User: What is the target, and where does the binder sit?

Advisor: It is a 2OG-Fe(II) oxygenase, or possibly one domain of it. The site is a largely hydrophobic surface of strands and neighbouring loops, covered by a helical minibinder of 67 residues. All structures and binding changes here are computed predictions, not observations.

User: Here is the target sequence: MRKLWHWQDGRQGTGYRIFTMLNSQLLNMDCHLIRYGVGSSIPPHVDPVIEGYGHFRLNIELKAPKKGGELVCEKSLFRWRGINYFRPDLVTHSVTKVEEGVRYVLSIGWKRKLKQ

And here is the starting binder: QLLALFIAAVLEMKEVLRENEDDEEARRKVARIYRRFLAEVLGLDDDEVDDFLAANGADYDDDDDDQ

This is the structural model for those sequences.
Amino acid sequence: MRKLWHWQDGRQGTGYRIFTMLNSQLLNMDCHLIRYGVGSSIPPHVDPVIEGYGHFRLNIELKAPKKGGELVCEKSLFRWRGINYFRPDLVTHSVTKVEEGVRYVLSIGWKRKLKQ
Amino acid sequence: QLLALFIAAVLEMKEVLRENEDDEEARRKVARIYRRFLAEVLGLDDDEVDDFLAANGADYDDDDDDQ
């Protein structure tokens, strides 16, 4: 479990840090503030979920870096400016290296049992 | 109403992050905005927000952070 109300390094060791504000199994929801400093990136990946469930994620870029740190997402349910709503369990996504400045993202996810 | 409260919170978080260069101060300010949002959406006072977070947030854990 991640500690609430403290910055923690991402487990991939790629330079991003996570501040967890909600992680509820009762609601199947989480909410994080993610900070990407210079040199931070996230390689292309998919985040699998437990069979029978779907994972939906809303990422809102609160602050863009001056250079780099761009979201790459194979397919979005909705994407507009700094907002990306997508299925991290189905589509490949990544963040390019932050070359200058800092990127902050508010990330809200929920997991739902798929029908039938 | 939920959407309006959410948009207001997001805009306030953006402003705080624009103005702050200190990560810990930015974290504290974002956390305060988030707690206020929860209190308003759920109709909770401060103690009830704490109870909600304890029931629906991550417990404190001794995760080792590699820094």

Call the best design so far the template. Do p.Phe6Pro, p.Glu24Gln, p.Asp59Ser and p.Asp61Val together cost us anything in binding?

Advisor: Yes, predicted binding falls sharply, and the template stays. No reliable complex emerges. Binder Phe6, in the first helix, rests against target Ile60 and Ile108, while the other mutated residues make little contact. Proline plausibly removes that packing and disrupts the helix, though the mutations aren't tested separately.

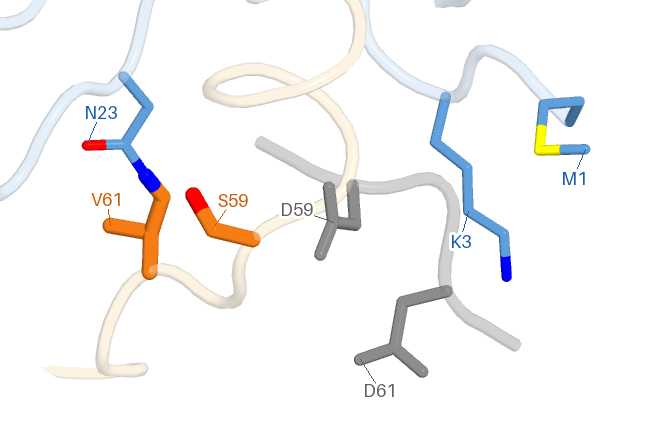
Mutations p.Asp59Ser and p.Asp61Val with target Met1, Lys3 and Asn23, showing old side chains in gray, new ones in orange and target residues in blue. The close-ups each come from a single predicted structure, whose polar contacts are dashed; some don't hold up in repeat predictions, and the text doesn't count them.

User: What are p.Asp23Pro and p.Tyr60Phe likely to do to binding?

Advisor: Likely enhance it, and this becomes the template. In the second helix, Pro23 gives up aspartate's salt bridge to target Arg35 and hydrogen bond to Tyr104, but still lies against Arg35 and keeps the backbone bond to Trp7. Proline often suits a helix's start. Binder Phe60, in the tail, packs against target Trp5, which tyrosine only grazed, and binder Gly57 gains a backbone bond to target Asn23. Either mutation could be responsible.

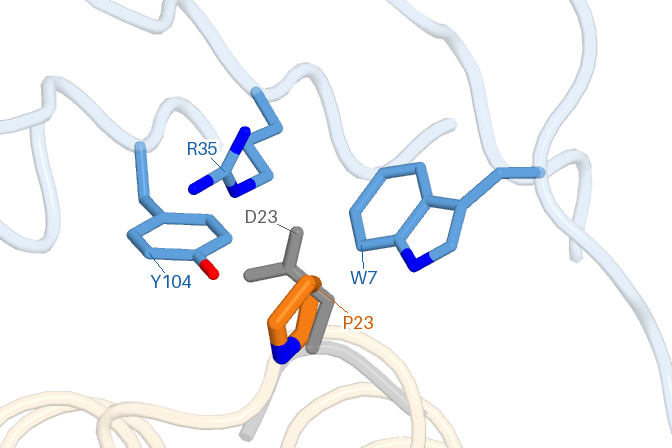
Mutation p.Asp23Pro with target Trp7, Arg35 and Tyr104.

User: Assume p.Asp59Ala were introduced. Is binding predicted to drop?

Advisor: No, it's predicted to rise, so the mutation joins the template. This tail residue goes from brushing target Trp5 to brushing Lys3, the binder repositions, and its Phe60 stops packing on Trp5. Those contacts don't explain the gain, although shedding a charge beside a hydrophobic surface may help.

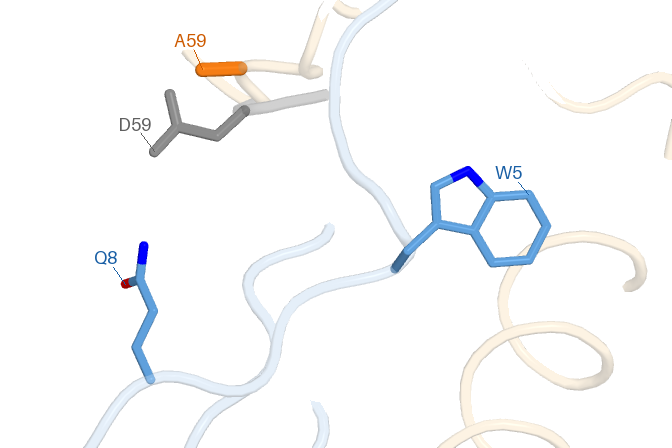
Mutation p.Asp59Ala with target Trp5 and Gln8.

User: Do p.Tyr34Phe and p.Asn56His cost us any binding?

Advisor: No, the design gains predicted binding, and both carry forward. In the second helix, Phe34 loses tyrosine's hydrogen bond to the target Met21 backbone, but now packs against Leu22 and Cys31 as well as Met21, nonpolar company that suits a plain ring. In the third helix, His56 keeps hydrogen bonds to target Asn23 and Ser24 and extends onto Leu26 and Leu27. Binder Met13 also reaches target Leu106. Broader packing probably helps, but the credit can't be divided.

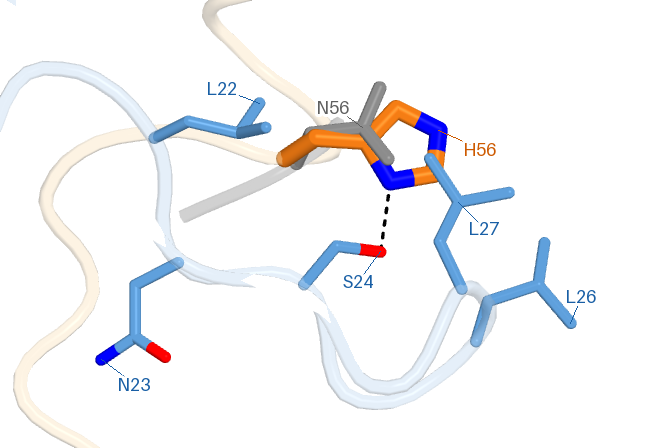
Mutation p.Asn56His with target Leu22, Asn23, Ser24, Leu26 and Leu27.

User: What are p.Ala54Ser and p.Gln67Leu likely to do?

Advisor: Likely nothing much to binding, so the template stands. Binder position 54, in the third helix, has no lasting target contact either way. At the tail's tip, leucine loses Gln67's backbone bond to target Tyr36 and its packing on Phe86 as the binder shifts, suggesting those contacts contribute little.

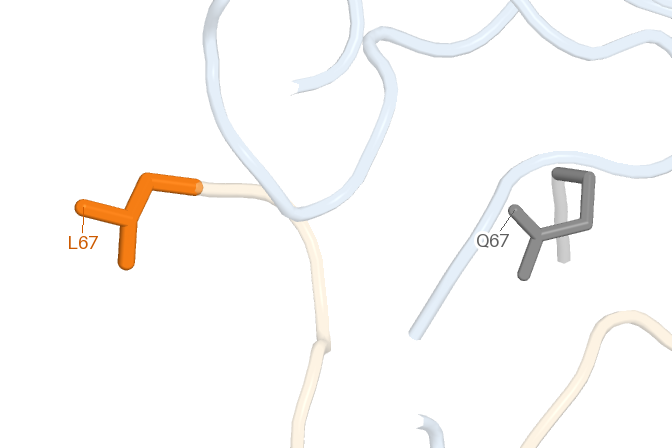
Mutation p.Gln67Leu, with the old binder overlaid on the new pose.

User: Assume p.Asp61Gly accompanied p.Gln67Leu instead. Is binding predicted to drop?

Advisor: No, it's predicted to stay about level, and neither is kept. The binder moves, and its position 61 trades a glancing contact with target Asn23 for one with Trp5. The tip again lets go of target Tyr36 and Phe86 at no evident cost.

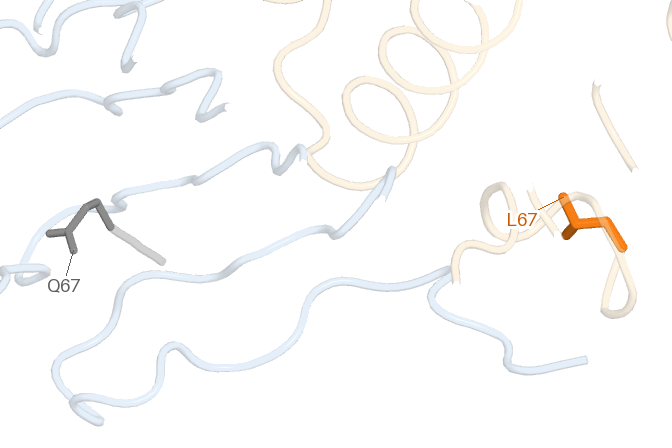
Mutation p.Gln67Leu, with the earlier binder superimposed on the new pose.

User: Do p.Ala59Gly and p.Asp64Glu cost us anything?

Advisor: No real cost; predicted binding holds, and the template is unchanged. In a shifted arrangement, binder Gly59 loses alanine's backbone bond to target Asn23 and only skims Lys3 and Leu4. Binder position 64 stays unengaged with either acid. The tail seems able to rearrange cheaply here.

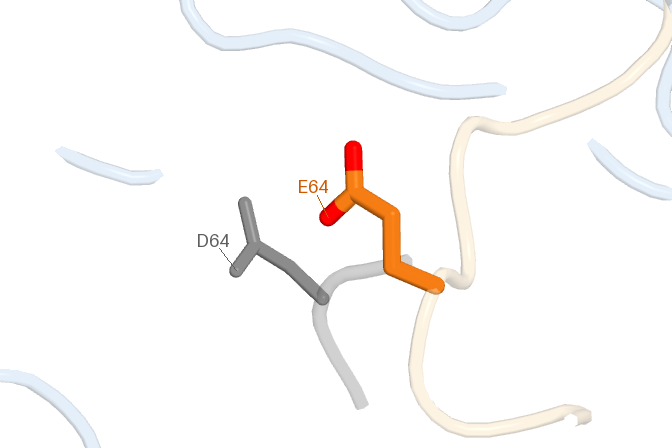
Mutation p.Asp64Glu, with the old binder overlaid on the new pose.

User: What's p.Asp62Ala likely to do to binding?

Advisor: Likely very little, and it isn't adopted. The binder shifts, but neither side chain finds a stable partner on the target. Simply removing this tail charge seems to achieve nothing.

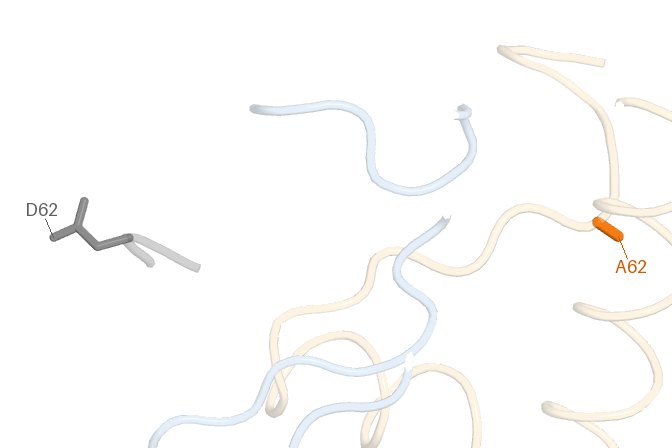
Mutation p.Asp62Ala, with the earlier binder superimposed on the new pose.

User: Assume p.Phe34Met were introduced. Is binding predicted to drop?

Advisor: Yes, it's predicted to drop steeply, so phenylalanine stays. Binder Phe34 nestles against target Met21, Leu22 and Cys31, whereas with methionine no dependable binding arrangement is found. This lone mutation suggests that hydrophobicity isn't enough: the patch seems to prefer a flat, rigid ring, which the original tyrosine also supplied.

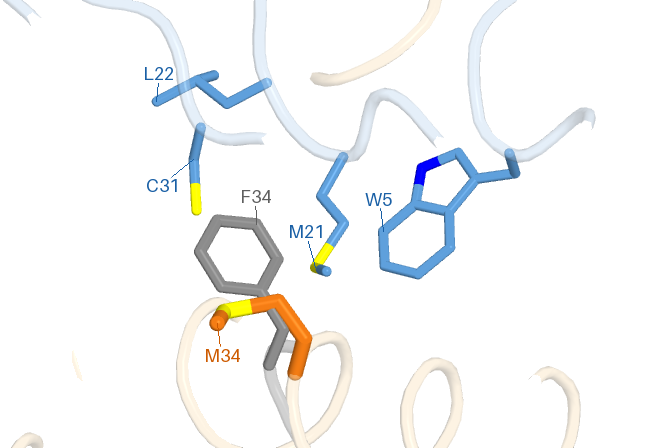
Mutation p.Phe34Met with target Trp5, Met21, Leu22 and Cys31.

User: Do p.Gln1Asn, p.Asn20Tyr, p.Ala58Gly and p.Asp62Tyr cost us any binding?

Advisor: No, predicted binding improves, and all four enter the template. Binder positions 1 and 20 remain clear of the target. Gly58 lightly touches target Met21 and Leu22, in addition to Trp5 and Thr20. Tyr62, replacing an unengaged aspartate, lies against target Arg2 and Lys3 and hydrogen-bonds to the Arg2 backbone.

As the binder resettles, its Ala59 packs on target Phe19 and pairs backbones with Met21, while its Arg27 and Ala31 stop packing on Trp5. Glycine's flexibility and tyrosine's reach may seat the tail better, but neither is isolated.

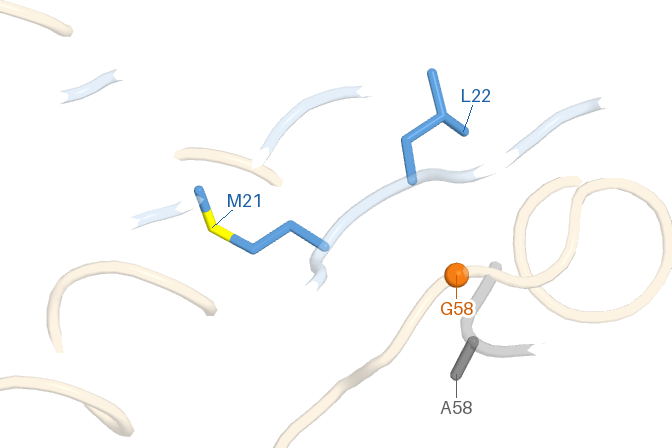
Mutation p.Ala58Gly with target Met21 and Leu22, the old binder overlaid on the new pose.

User: What are p.Phe6Met, p.Ala31Val, p.His56Val and p.Phe60Met likely to do?

Advisor: Likely diminish binding greatly, so none is kept. Binder Met6 loses phenylalanine's hold on target Ile60, Leu106 and Ile108. Val56 loses the bond to target Asn23 and contact with Leu26, and Met60 loses a faint touch on Arg2 and Trp5. Val31 adds target Trp5 and Met21 to alanine's contact with Phe19, but binder Pro23, Phe34 and Ala59 each lose a contact. The damage may be spread across several anchors.

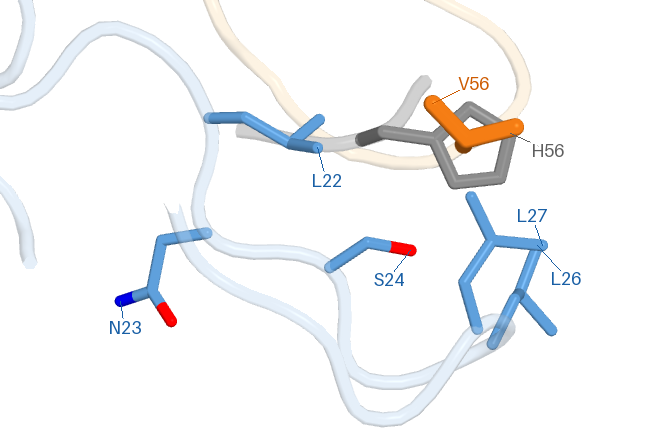
Mutation p.His56Val with target Leu22, Asn23, Ser24, Leu26 and Leu27.

User: Assume p.Leu17Gln and p.Tyr62Asp were introduced. Is binding predicted to drop?

Advisor: Yes, it's predicted to drop heavily, and the template stays. No trustworthy complex is obtained. Binder Leu17, in the first helix, packs against target Leu62 and Tyr104, with a backbone bond to Lys63, and polar glutamine probably suits that spot poorly. Aspartate also removes the ring that meets target Arg2 and Lys3. Earlier templates tolerate Asp62, which casts more suspicion on Gln17 without settling it.

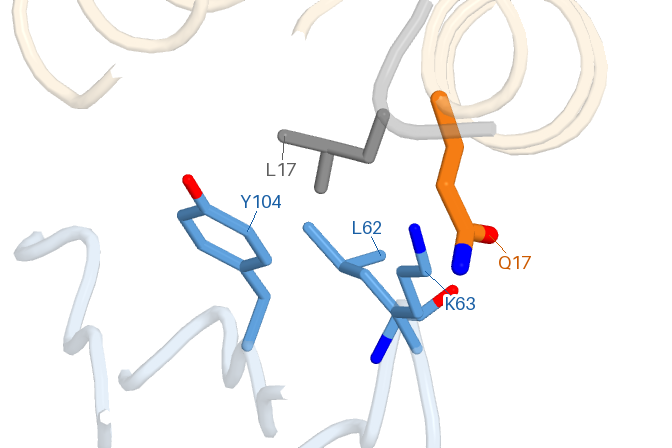
Mutation p.Leu17Gln with target Leu62, Lys63 and Tyr104, the variant overlaid on the earlier pose.

User: Does p.Asp63Asn cost us anything in binding?

Advisor: No appreciable cost; predicted binding holds, and the template is retained. Neither residue engages the target steadily from this tail position. The binder shifts and its Tyr62 stops packing on target Arg2, so that contact appears dispensable.

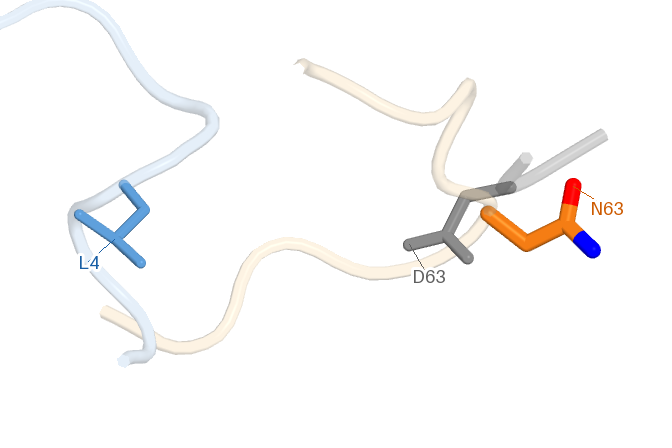
Mutation p.Asp63Asn with target Leu4.

User: What are p.Ala31Tyr, p.Phe34Gly, p.Asp63Asn and p.Gln67Asn likely to do?

Advisor: Likely diminish binding, so the template stands. Binder Gly34 leaves target Met21, Leu22 and Cys31 without their ring. Tyr31 reaches target Trp5 as well as Phe19, and the previously free tail end finds new partners, Asn63 grazing target Arg11 and Lys111 and Asn67 meeting Ile42. However, the binder shifts, and its Ala59 loses its Phe19 packing and Met21 bond. The missing ring is a plausible cause, though not an isolated one.

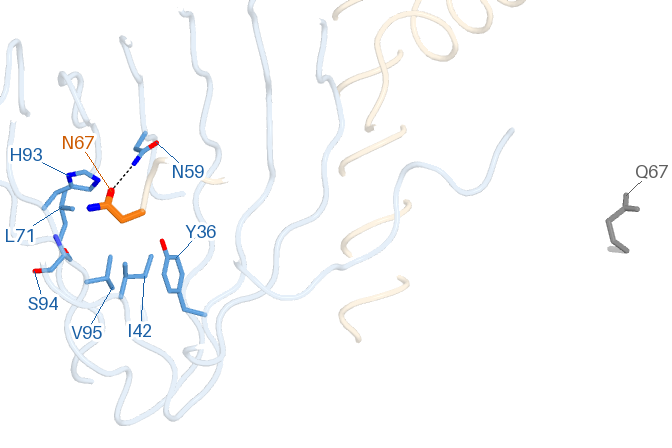
Mutation p.Gln67Asn with target residues including Tyr36, Ile42 and His93, the old binder overlaid on the new pose.

User: Assume p.Pro23Asp and p.Glu24Trp were introduced. Is binding predicted to drop?

Advisor: Yes, it's predicted to drop, and both are discarded. Binder Trp24 packs against target Trp7, which glutamate only brushed. But binder Asp23 loses the backbone bond to Trp7 and touches Arg35 without regaining the original salt bridge. Binder Ala59 also loses its bond to target Met21. The starting aspartate does bond to Trp7, so the bulky new neighbour may share the blame.

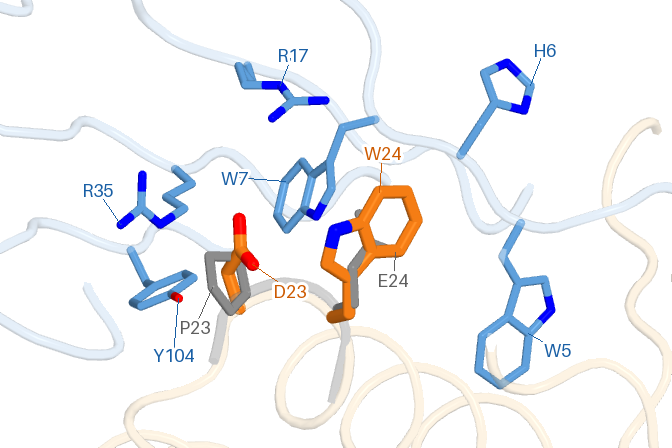
Mutations p.Pro23Asp and p.Glu24Trp with target residues including Trp7, Arg35 and Tyr104.

User: Do p.Lys14Val and p.Phe34Ile cost us any binding?

Advisor: Yes, much predicted binding is lost, and the template stays. In the first helix, Val14 meets target Leu62 as lysine does. Ile34 keeps only target Met21, losing Leu22 and Cys31. The binder shifts, its Ala31 regaining target Trp5 while its Ala59 loses the Phe19 packing and Met21 bond. This fits a preference for a ring at 34, though valine, less comfortable in helices, may contribute.

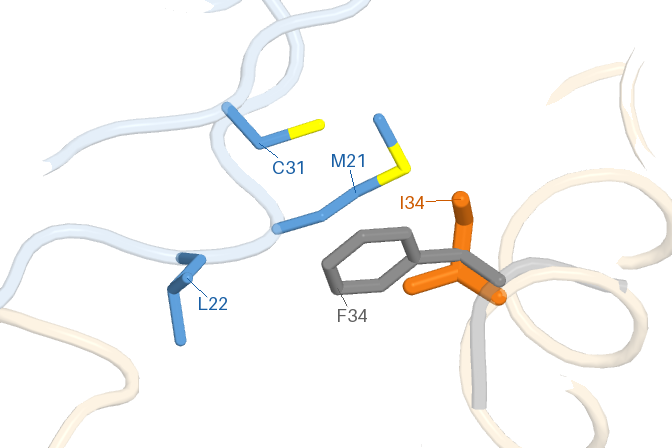
Mutation p.Phe34Ile with target Met21, Leu22 and Cys31.

User: Which design is best overall?

Advisor: The template carrying p.Gln1Asn, p.Asn20Tyr, p.Asp23Pro, p.Tyr34Phe, p.Asn56His, p.Ala58Gly, p.Asp59Ala, p.Tyr60Phe and p.Asp62Tyr. It is predicted to bind far better than the start, with a confidently modelled interface.

Its sequence is: NLLALFIAAVLEMKEVLREYEDPEEARRKVARIFRRFLAEVLGLDDDEVDDFLAAHGGAFDYDDDDQ

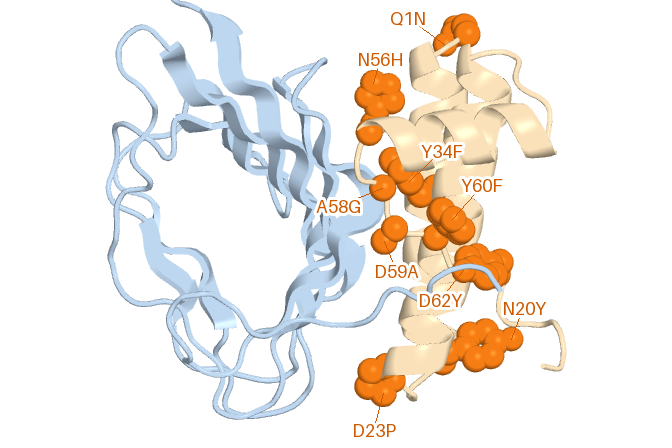
The whole final complex, with the target pale blue, the binder pale orange and side chains that differ from the start as orange spheres.

User: So what does this target want from a binder?

Advisor: The predictions favor broad hydrophobic coverage edged with hydrogen bonds, mostly involving backbone. The clearest preference is an aromatic ring at binder position 34, with phenylalanine against target Met21, Leu22 and Cys31. In the first helix, binder Phe6, Val10, Met13 and Leu17 cover target Ile60, Leu62, Tyr104, Leu106 and Ile108. In the second, binder Pro23 and Arg27 hold target Trp7 and its surroundings, while Val30 and Ala31 meet target Met21, Leu33 and Phe19.

Further along, the favored design places His56 by target Asn23 to Leu27, small uncharged residues at 58 and 59, and Tyr62 by target Arg2 and Lys3. The tail's last residues appear to matter little.

The predictions argue against non-aromatic residues at 34. Less certainly, since these come in combinations, they disfavor replacing Phe6, making position 17 polar, putting valine at 56, or adding bulk at 24 or 31 at the expense of established contacts.